The starting design was a nanobody of 119 residues, modelled against a largely helical face of a putative acyl-CoA binding protein from Trypanosoma. All structures and outcomes described here were computed, and none was measured in an experiment.

Target sequence: MVEETLDEKFQRLSKTLGVKATRPRMSIQTKLDLYGLWHQATGGPVKTPKPSRVNVVASTKWNARKKYEKLSKDEAKRKFVELAEKVVPPSNL

Starting design: EVQLVESGGGLVKPGGSLRLSCAASGFTFSDDYNFWFRQAPGKEREFVSAIDDEGSTEYADSVKGRFTISRDNAKNSLYLQMNSLRAEDTAVYYCVTLEVGPSSLDFYWGQGTLVTVSS

Computed backbone of the complex, before any changes:
């Protein structure tokens, strides 16, 4: 039996959640939290200035990332895995 | 897959009212952020209104107090009630939903419905 590392869990859960057809039902806030944590874990703090509020696409992406800017990449990865495990069902047959 | 179909657009006089509808297939409105955007001739698309999964709403300053976004979860339909219409509200109105994956944010757009406010 091979124990998954944090990185292995992160990659597996990211892949599972990336497949729209099998993505579990969850609140939009949970989806945005996963998005922000993923980008914090992979790319670090958002580096661009706050976009105009009328640019909803840019604002939504920016705000989701900004929320987690103070976490280290490892802290963001851990929180991503914790949150993803609450919504992804266990492996099935 | 995801399909959004708007209806309810038309010609209306200033001060009049219209109710726009959006029917969805391939997703559930109550799980996502849902929007109305509009595009006037010669202008960029602009935000009109949003409703989140908990029913919380937002409005552009130009439409506050005149427009109301709502959702009927049983019918999986999104609505925009437009009152006190003005000539500057003339635009193609788009139903929009946000789909969020862990690495991406995708906005899905309907075909649009034309609203003309004219004497």
């Amino acid at each position: 039996m091979v124990e998954e590392t944090l990185d292995e869990k992160f990659q597996r859960l990211s892949k599972t959640l990336g497949v729209k057809a099998t993505r579990p039902r969850m609140s939009i806030q949970t989806k945005l939290d996963l998005y922000g944590l993923w980008h914090q874990a992979t790319g670090g703090p958002v580096k661009t200035p706050k976009p105009s509020r009328v640019n909803v696409v840019a604002s939504t992406k920016w705000n989701a990332r900004k929320k987690y800017e103070k976490l280290s990449k490892d802290e963001a990865k851990r929180k991503f895995v914790e949150l993803a495990e609450k919504v992804v069902p266990p492996s099935n047959l | 897959e995801v399909q959004l179909v708007e209806s309810g657009g038309g010609l209306v006089k200033p001060g009049g009212s219209l109710r726009l509808s959006c029917a969805a297939s391939g997703f559930t409105f109550s799980d996502d952020y849902n929007f109305w955007f509009r595009q006037a001739p010669g202008k960029e698309r602009e935000f009109v209104s949003a409703i989140d999964d908990e029913g919380s709403t937002e409005y552009a300053d130009s439409v506050k107090g005149r427009f109301t976004i709502s959702r009927d979860n049983a019918k999986n339909s999104l609505y925009l009630q437009m009152n006190s219409l003005r000539a500057e509200d003339t635009a193609v109105y788009y139903c929009v939903t946000l789909e969020v994956g862990p690495s991406s944010l995708d906005f899905y757009w309907g075909q649009g419905t034309l609203v003309t406010v004219s004497s």

Residues are numbered sequentially along each chain, not by an antibody scheme. The binder's third variable loop, CDR3, laid Val100, Pro102, Ser103, Leu105 and Phe107 against the target's helices. Its Glu99, together with Asp31 and Asp32 of CDR1, formed salt bridges with basic target residues. Asp53 of CDR2 met target Ile28, while binder Phe35, Phe37 and Phe47 gathered around target Val56. Each mutant was made from the best design so far, and its mutations were carried forward only if it ranked higher.

## Mutant 1: positions 35 and 104

The binder received arginine in place of both Phe35, which rested on target Val56, and Ser104, which grazed target Tyr35. Should the pair be adopted, the prediction ran, the target would be held more weakly.

The complex could not be modelled with confidence. A charged side chain may have been a poor substitute for a ring beside a nonpolar valine, but the two mutations were not tested separately.

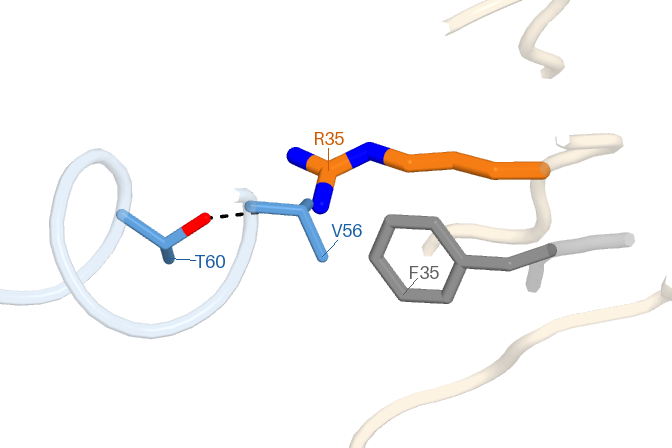
Arginine in place of binder Phe35 near target Val56 and Thr60, with the old side chain gray, the new one orange and target residues blue. Dashes in these pictures mark polar contacts in a single prediction; the description keeps to bonds found in a majority of the models.

## Mutant 2: positions 99 and 107

This mutant had glutamine in place of Glu99, which formed salt bridges with target Lys20 and Arg23, and tyrosine in place of Phe107, which lay against target Val56 and Val57. If the binder took on both, its engagement was expected to be impaired.

No reliable placement emerged. Glutamine lacks the charge needed for a salt bridge, a plausible cost, although the tyrosine could also have contributed.

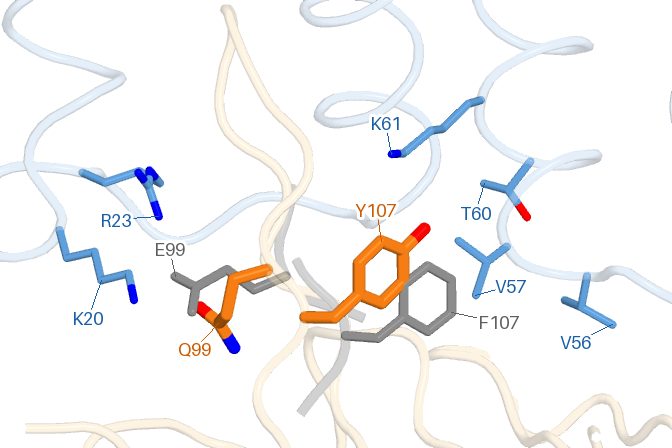
Glutamine in place of binder Glu99 and tyrosine in place of Phe107, with target Lys20, Arg23, Val56 and Val57.

## Mutant 3: position 103

Lysine went in place of Ser103, which touched target Trp38 and made a backbone hydrogen bond to target His39. The change seemed to do nothing to predicted binding, and serine stayed.

Lysine kept both interactions, though binder Val100 lost contact with target Tyr35. A backbone hydrogen bond needs no particular side chain, which may explain the tolerance.

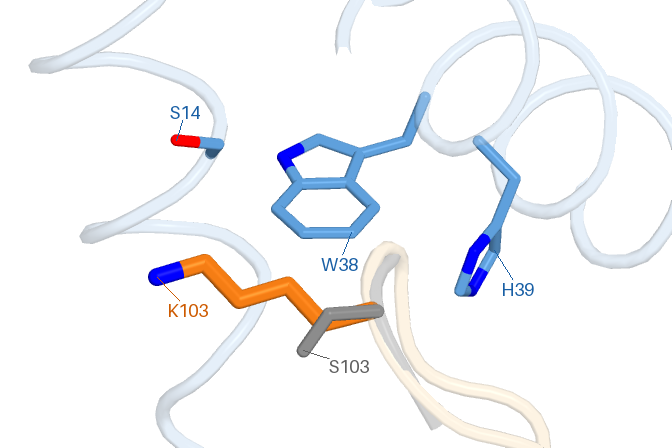
Lysine in place of binder Ser103, with target Ser14, Trp38 and His39.

## Mutant 4: position 33

The mutation was tryptophan in place of Tyr33, a CDR1 residue that only brushed target Ile28. Judging by the prediction, it probably made no difference to binding, and it was set aside.

The larger ring reached target Ile28 and Leu32, while binder Val100 came away from target Tyr35. The added nonpolar contact apparently brought no net benefit.

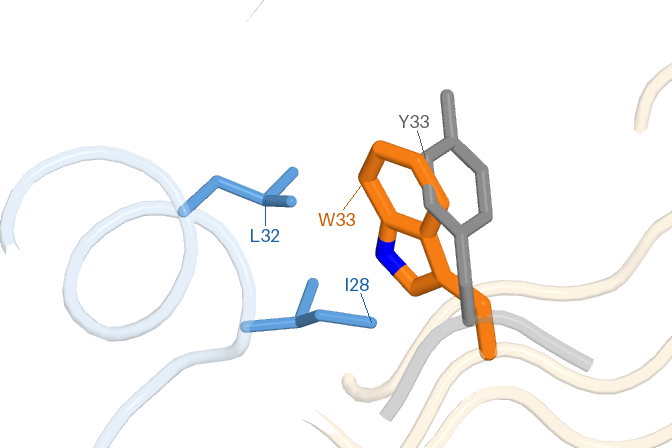
Tryptophan in place of binder Tyr33, with target Ile28 and Leu32.

## Mutant 5: position 106

Threonine was put in place of Asp106, a CDR3 residue with no consistent target contact. When it was introduced, predicted binding improved, and this became the best design so far.

Threonine made no lasting contact either, while binder Val100 gained target Ile28 and lost target Tyr35. The contacts did not explain the gain. Removing a charge or adding a branched side chain may have influenced the shape of the loop.

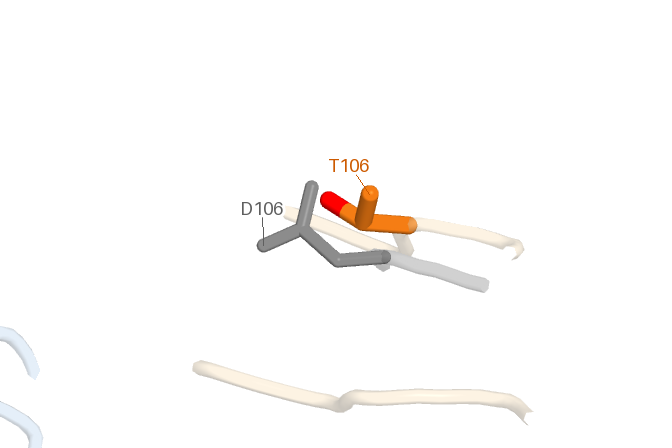
Threonine in place of binder Asp106, with no target residue near enough to be drawn.

## Mutant 6: positions 32 and 99

The binder took serine in place of Asp32, the salt-bridge partner of target Lys31, and arginine in place of Glu99, which now touched target Lys20 and paired with target Arg23. With these in place, predicted binding was far weaker than for the best design so far.

The binder's position was left uncertain. Losing both acids and bringing a positive charge toward a basic surface probably spoiled the charge match, though neither mutation's share was isolated.

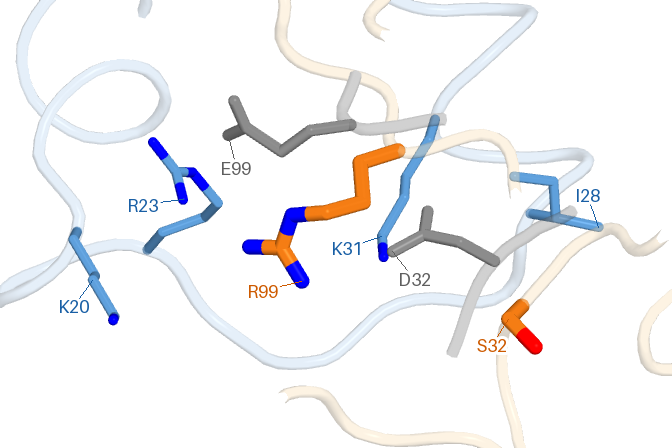
Serine in place of binder Asp32 and arginine in place of Glu99, with target Lys20, Arg23 and Lys31.

## Mutant 7: position 107

Leucine stood in place of Phe107, which at this stage leaned on target Val57. Were it adopted, the target was expected to be held more weakly.

Leucine still reached that valine, but binder Val100 lost target Ile28. Since both side chains are hydrophobic, the size or flat shape of the ring seemed to matter.

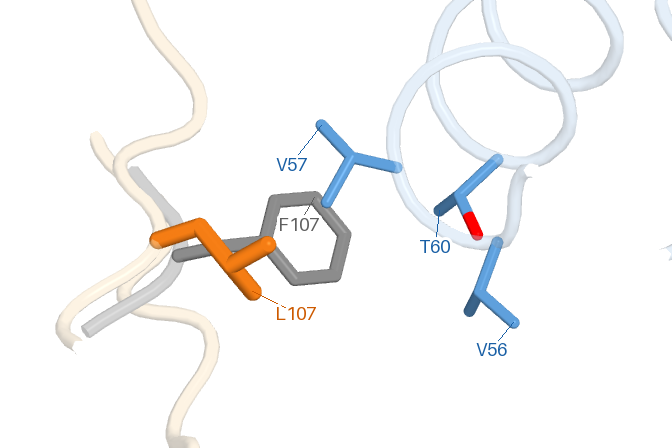
Leucine in place of binder Phe107, with target Val56, Val57 and Thr60.

## Mutant 8: positions 100 and 103

This mutant combined glycine in place of Val100, which nestled against target Ile28, Lys31 and Leu32, with proline in place of Ser103, the neighbor of target Trp38 and His39. If the binder took on both, its modelled engagement would likely be impaired.

Proline preserved serine's contacts, whereas glycine only skimmed target Arg23, Met26 and Lys31. Other contacts shifted: binder Pro102 traded target Gly18 for Leu34 and Trp38, and binder Asp53 lost its hydrogen bond to target Ile28. Removing valine's side chain may have left a gap, but either mutation could also have reshaped the loop.

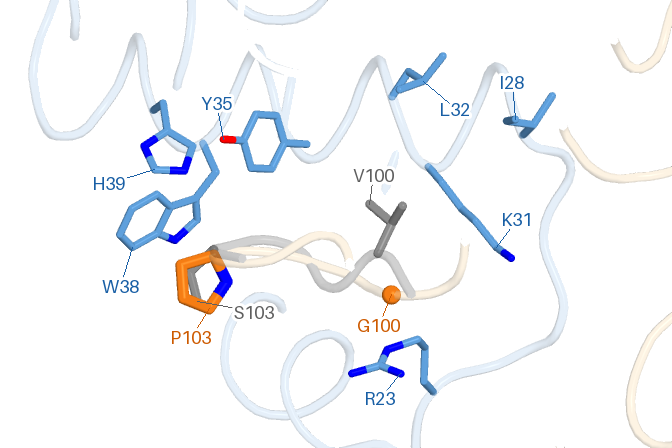
Glycine in place of binder Val100 and proline in place of Ser103, with target Ile28, Lys31, Leu32, Trp38 and His39.

## Mutant 9: position 105

Histidine went in place of Leu105, which sat among target Tyr35, Thr60 and Lys61. The change seemed to hurt predicted binding severely.

No trustworthy arrangement of the complex was found. Leucine probably fitted the tyrosine ring and the nonpolar parts of the threonine and lysine in a way that a polar ring could not.

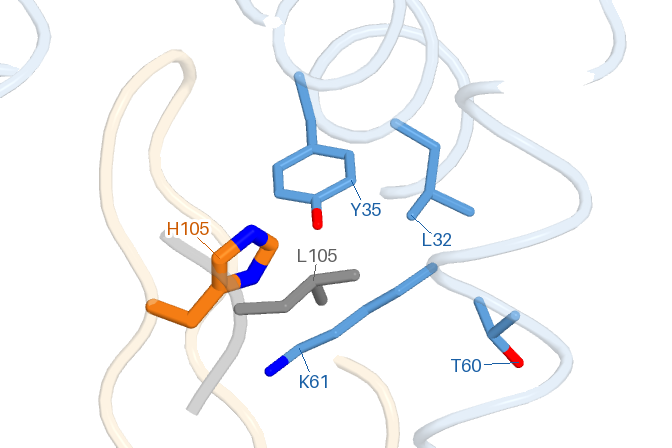
Histidine in place of binder Leu105, with target Leu32, Tyr35, Thr60 and Lys61.

## Mutant 10: position 98

Arginine was tried in place of Leu98, a CDR3 residue in faint contact with target Thr60. It probably made no difference to binding as computed, so leucine remained.

Arginine settled against that threonine, but target Ile28 lost its hydrogen bond with binder Asp53 and its contact with binder Val100. The gain and losses may have cancelled.

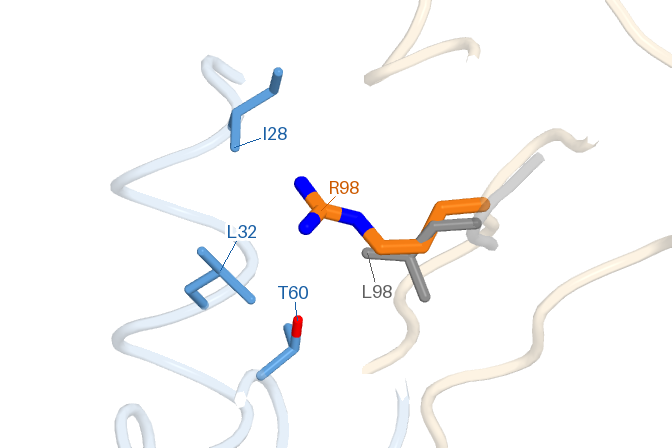
Arginine in place of binder Leu98, with target Ile28, Leu32 and Thr60.

## Mutant 11: positions 101 and 107

The mutations were arginine in place of Gly101, which lightly touched target Arg23 and Tyr35, and tyrosine in place of Phe107, beside target Val57. When they were introduced, predicted binding held steady, and neither was kept.

Arginine met target Gly18 and Arg23, bringing like charges close. Tyrosine stayed on target Val57 and hydrogen-bonded to its backbone, while other CDR3 contacts shifted. The tolerance of tyrosine here suggested, without proving, that glutamine had been the liability in mutant 2.

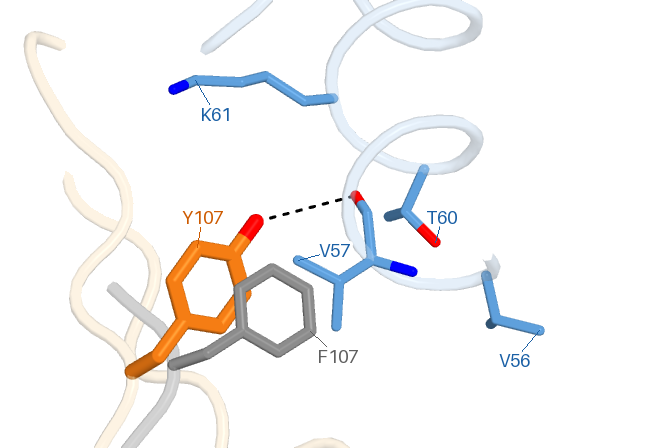
Tyrosine in place of binder Phe107, with target Val56, Val57, Thr60 and Lys61.

## Mutant 12: position 33

Tryptophan in place of Tyr33 was tried again, now in a binder that carried Thr106 and whose tyrosine already rested on target Ile28. According to the prediction, it probably impaired binding.

Tryptophan again reached target Ile28 and Leu32, and binder Pro102 gained target Trp38, so the contacts did not account for the decline. A mutation that was neutral in one background had proved unfavorable in another.

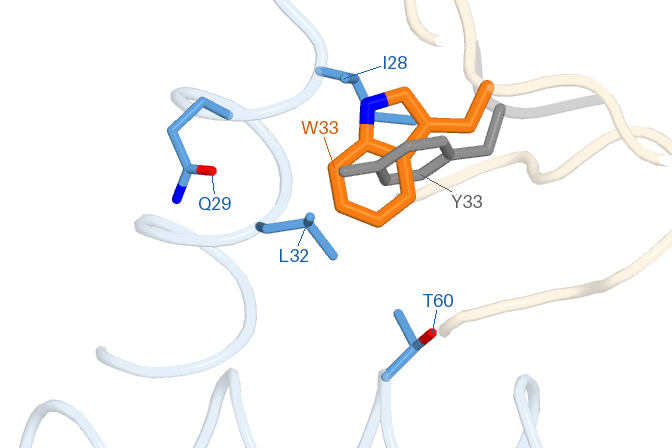
Tryptophan in place of binder Tyr33, with target Ile28, Gln29, Leu32 and Thr60.

## Mutant 13: positions 105 and 107

Glutamine went in place of Leu105, which contacted target Tyr35, Thr60 and Lys61, and valine in place of Phe107, which contacted target Val57. Should both be adopted, the modelling indicated, the target would be held far more weakly.

The binder could not be placed reliably. The result agreed with the earlier penalties for polarity at binder position 105 and for losing the ring at 107, though their shares here were unknown.

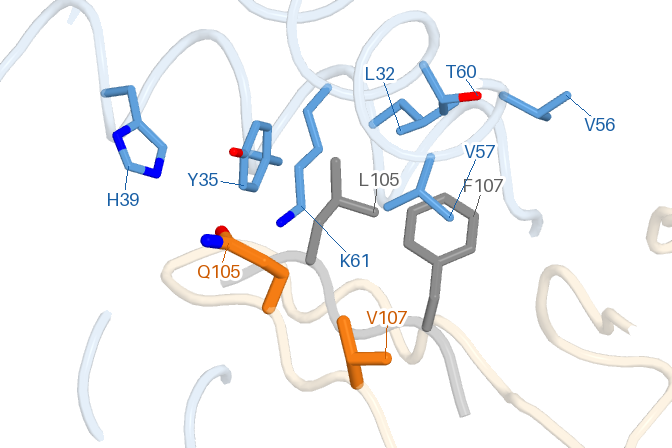
Glutamine in place of binder Leu105 and valine in place of Phe107, with target Tyr35, Val57, Thr60 and Lys61.

## Mutant 14: position 101

This mutant had threonine in place of Gly101, which just reached target Arg23 and Tyr35. If the binder took it on, its engagement was predicted to be enhanced, so Thr101 joined Thr106 in the best design so far.

Threonine took over the contact with target Gly18 from binder Pro102, which gained target Trp38. Binder Val100 exchanged target Ile28 for Tyr35, and binder Glu99 left target Lys20. A small neutral side chain may have filled the space beside the target's glycine without the repulsion that arginine risked.

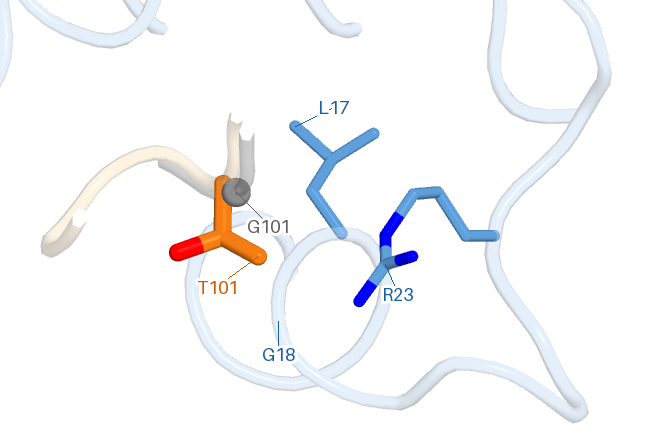
Threonine in place of binder Gly101, with target Leu17, Gly18 and Arg23.

## Mutant 15: positions 31 and 102

The binder received glutamine in place of Asp31, which formed a salt bridge with target Arg25, and serine in place of Pro102, which lay against target Leu17, Trp38 and Phe80. The double change seemed to hurt greatly in the prediction.

Glutamine lost the salt bridge and made a backbone hydrogen bond to target Lys31. Serine bonded to the backbone of target Ser14 and kept target Leu17 and Phe80, but lost Trp38. Binder Val100 also lost target Tyr35. The new hydrogen bonds apparently could not make up for a charge pair and a rigid nonpolar ring.

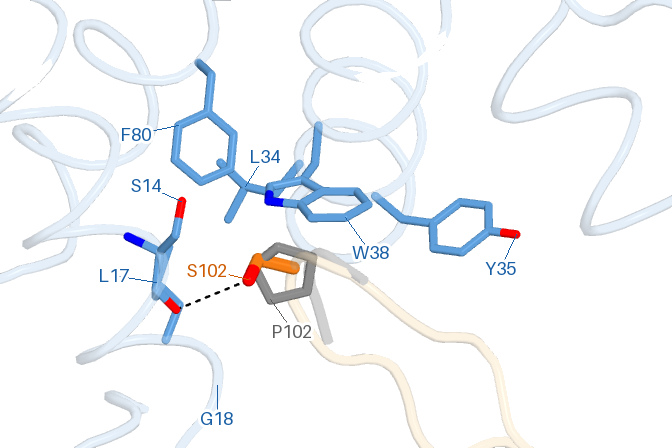
Serine in place of binder Pro102, with target Ser14, Leu17, Trp38 and Phe80.

## Mutant 16: positions 31 and 53

Tyrosine stood in place of Asp31, the partner of target Arg25, and asparagine in place of Asp53, which touched target Ile28 and hydrogen-bonded to its backbone. Together they probably impaired binding, as modelled.

Tyrosine lay along target Arg25 and made a backbone hydrogen bond to target Lys31. Asparagine kept aspartate's hydrogen bond and touched target Ser27. The loss of negative charge near a basic surface was a plausible cause, though it could not be assigned to either position alone.

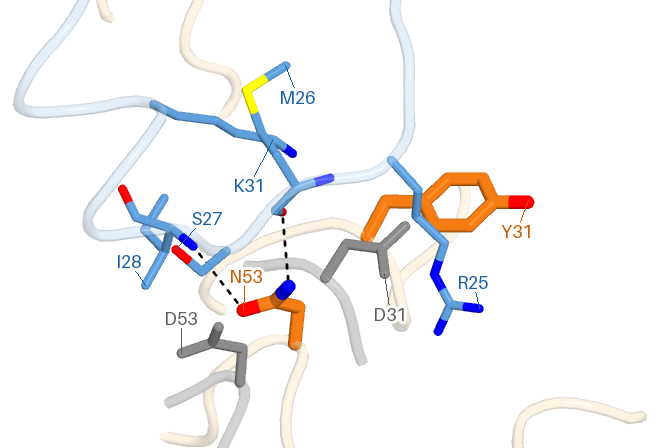
Tyrosine in place of binder Asp31 and asparagine in place of Asp53, with target Arg25, Ser27, Ile28 and Lys31.

## Mutant 17: position 107

Asparagine was put in place of Phe107, which now covered target Val56 and Val57. When it entered the best design so far, predicted binding declined.

Asparagine retained only target Val57, and binder Val100 lost target Tyr35. A small polar amide probably covered the valines less well than an aromatic ring.

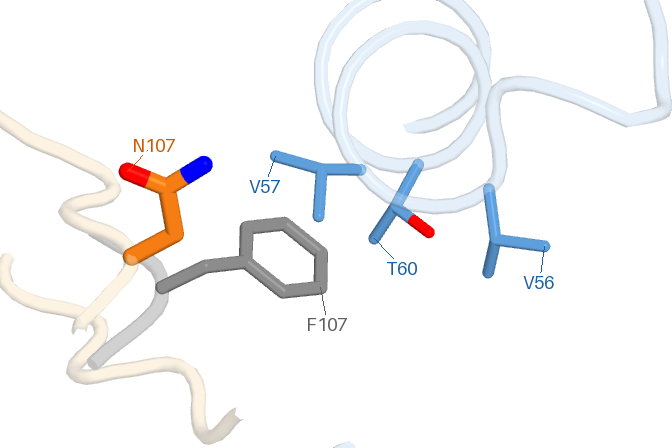
Asparagine in place of binder Phe107, with target Val56, Val57 and Thr60.

## Mutant 18: positions 30 and 33

CDR1 received arginine in place of Ser30, which grazed target Arg25, and methionine in place of Tyr33, which rested on target Ile28. With both present, predicted binding was stronger than for the best design so far, and both were kept.

Arginine lay against target Arg25 despite their like charges, and methionine maintained the contact with target Ile28. Arginines can stack, and neighboring binder Asp31 may have eased the repulsion. Flexible methionine may also have fitted the isoleucine better than a ring did. Neither mutation could be credited alone.

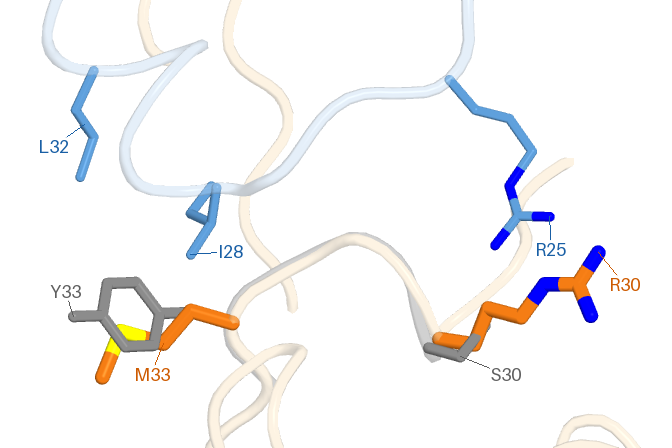
Arginine in place of binder Ser30 and methionine in place of Tyr33, with target Arg25, Ile28 and Leu32.

## The resulting design

Mutant 18 was the best overall, carrying Arg30, Met33, Thr101 and Thr106. It ranked far above the starting design, and its interface was predicted with confidence.

Final design: EVQLVESGGGLVKPGGSLRLSCAASGFTFRDDMNFWFRQAPGKEREFVSAIDDEGSTEYADSVKGRFTISRDNAKNSLYLQMNSLRAEDTAVYYCVTLEVTPSSLTFYWGQGTLVTVSS

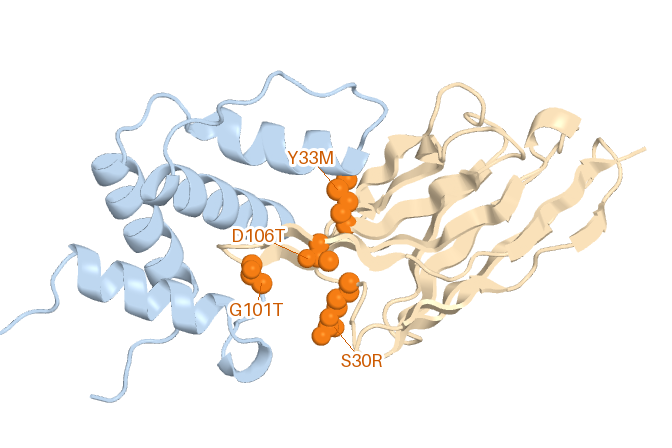
The whole final complex, with the target pale blue, the binder pale orange and the side chains that differ from the start as orange spheres.

The predictions favored a binder with nonpolar CDR3 side chains against the target's helices. The clearest evidence, from single mutations, supported leucine at binder position 105, against target Tyr35, Thr60 and Lys61, and an aromatic ring at binder position 107, over target Val56 and Val57. Paired mutations suggested keeping binder Val100 beside target Leu32, binder Pro102 among target Leu17, Trp38 and Phe80, and binder Phe35 on target Val56. They also pointed to acids at binder positions 31, 32 and 99, facing target Arg25, Lys31 and Arg23 respectively.

Around these anchors, the predictions favored threonine at binder positions 101 and 106, and Arg30 together with Met33, while positions 98 and 103 each tolerated a long basic residue without benefit. They argued against stripping away the acids, making the nonpolar anchors smaller or more polar, and enlarging position 33 to tryptophan.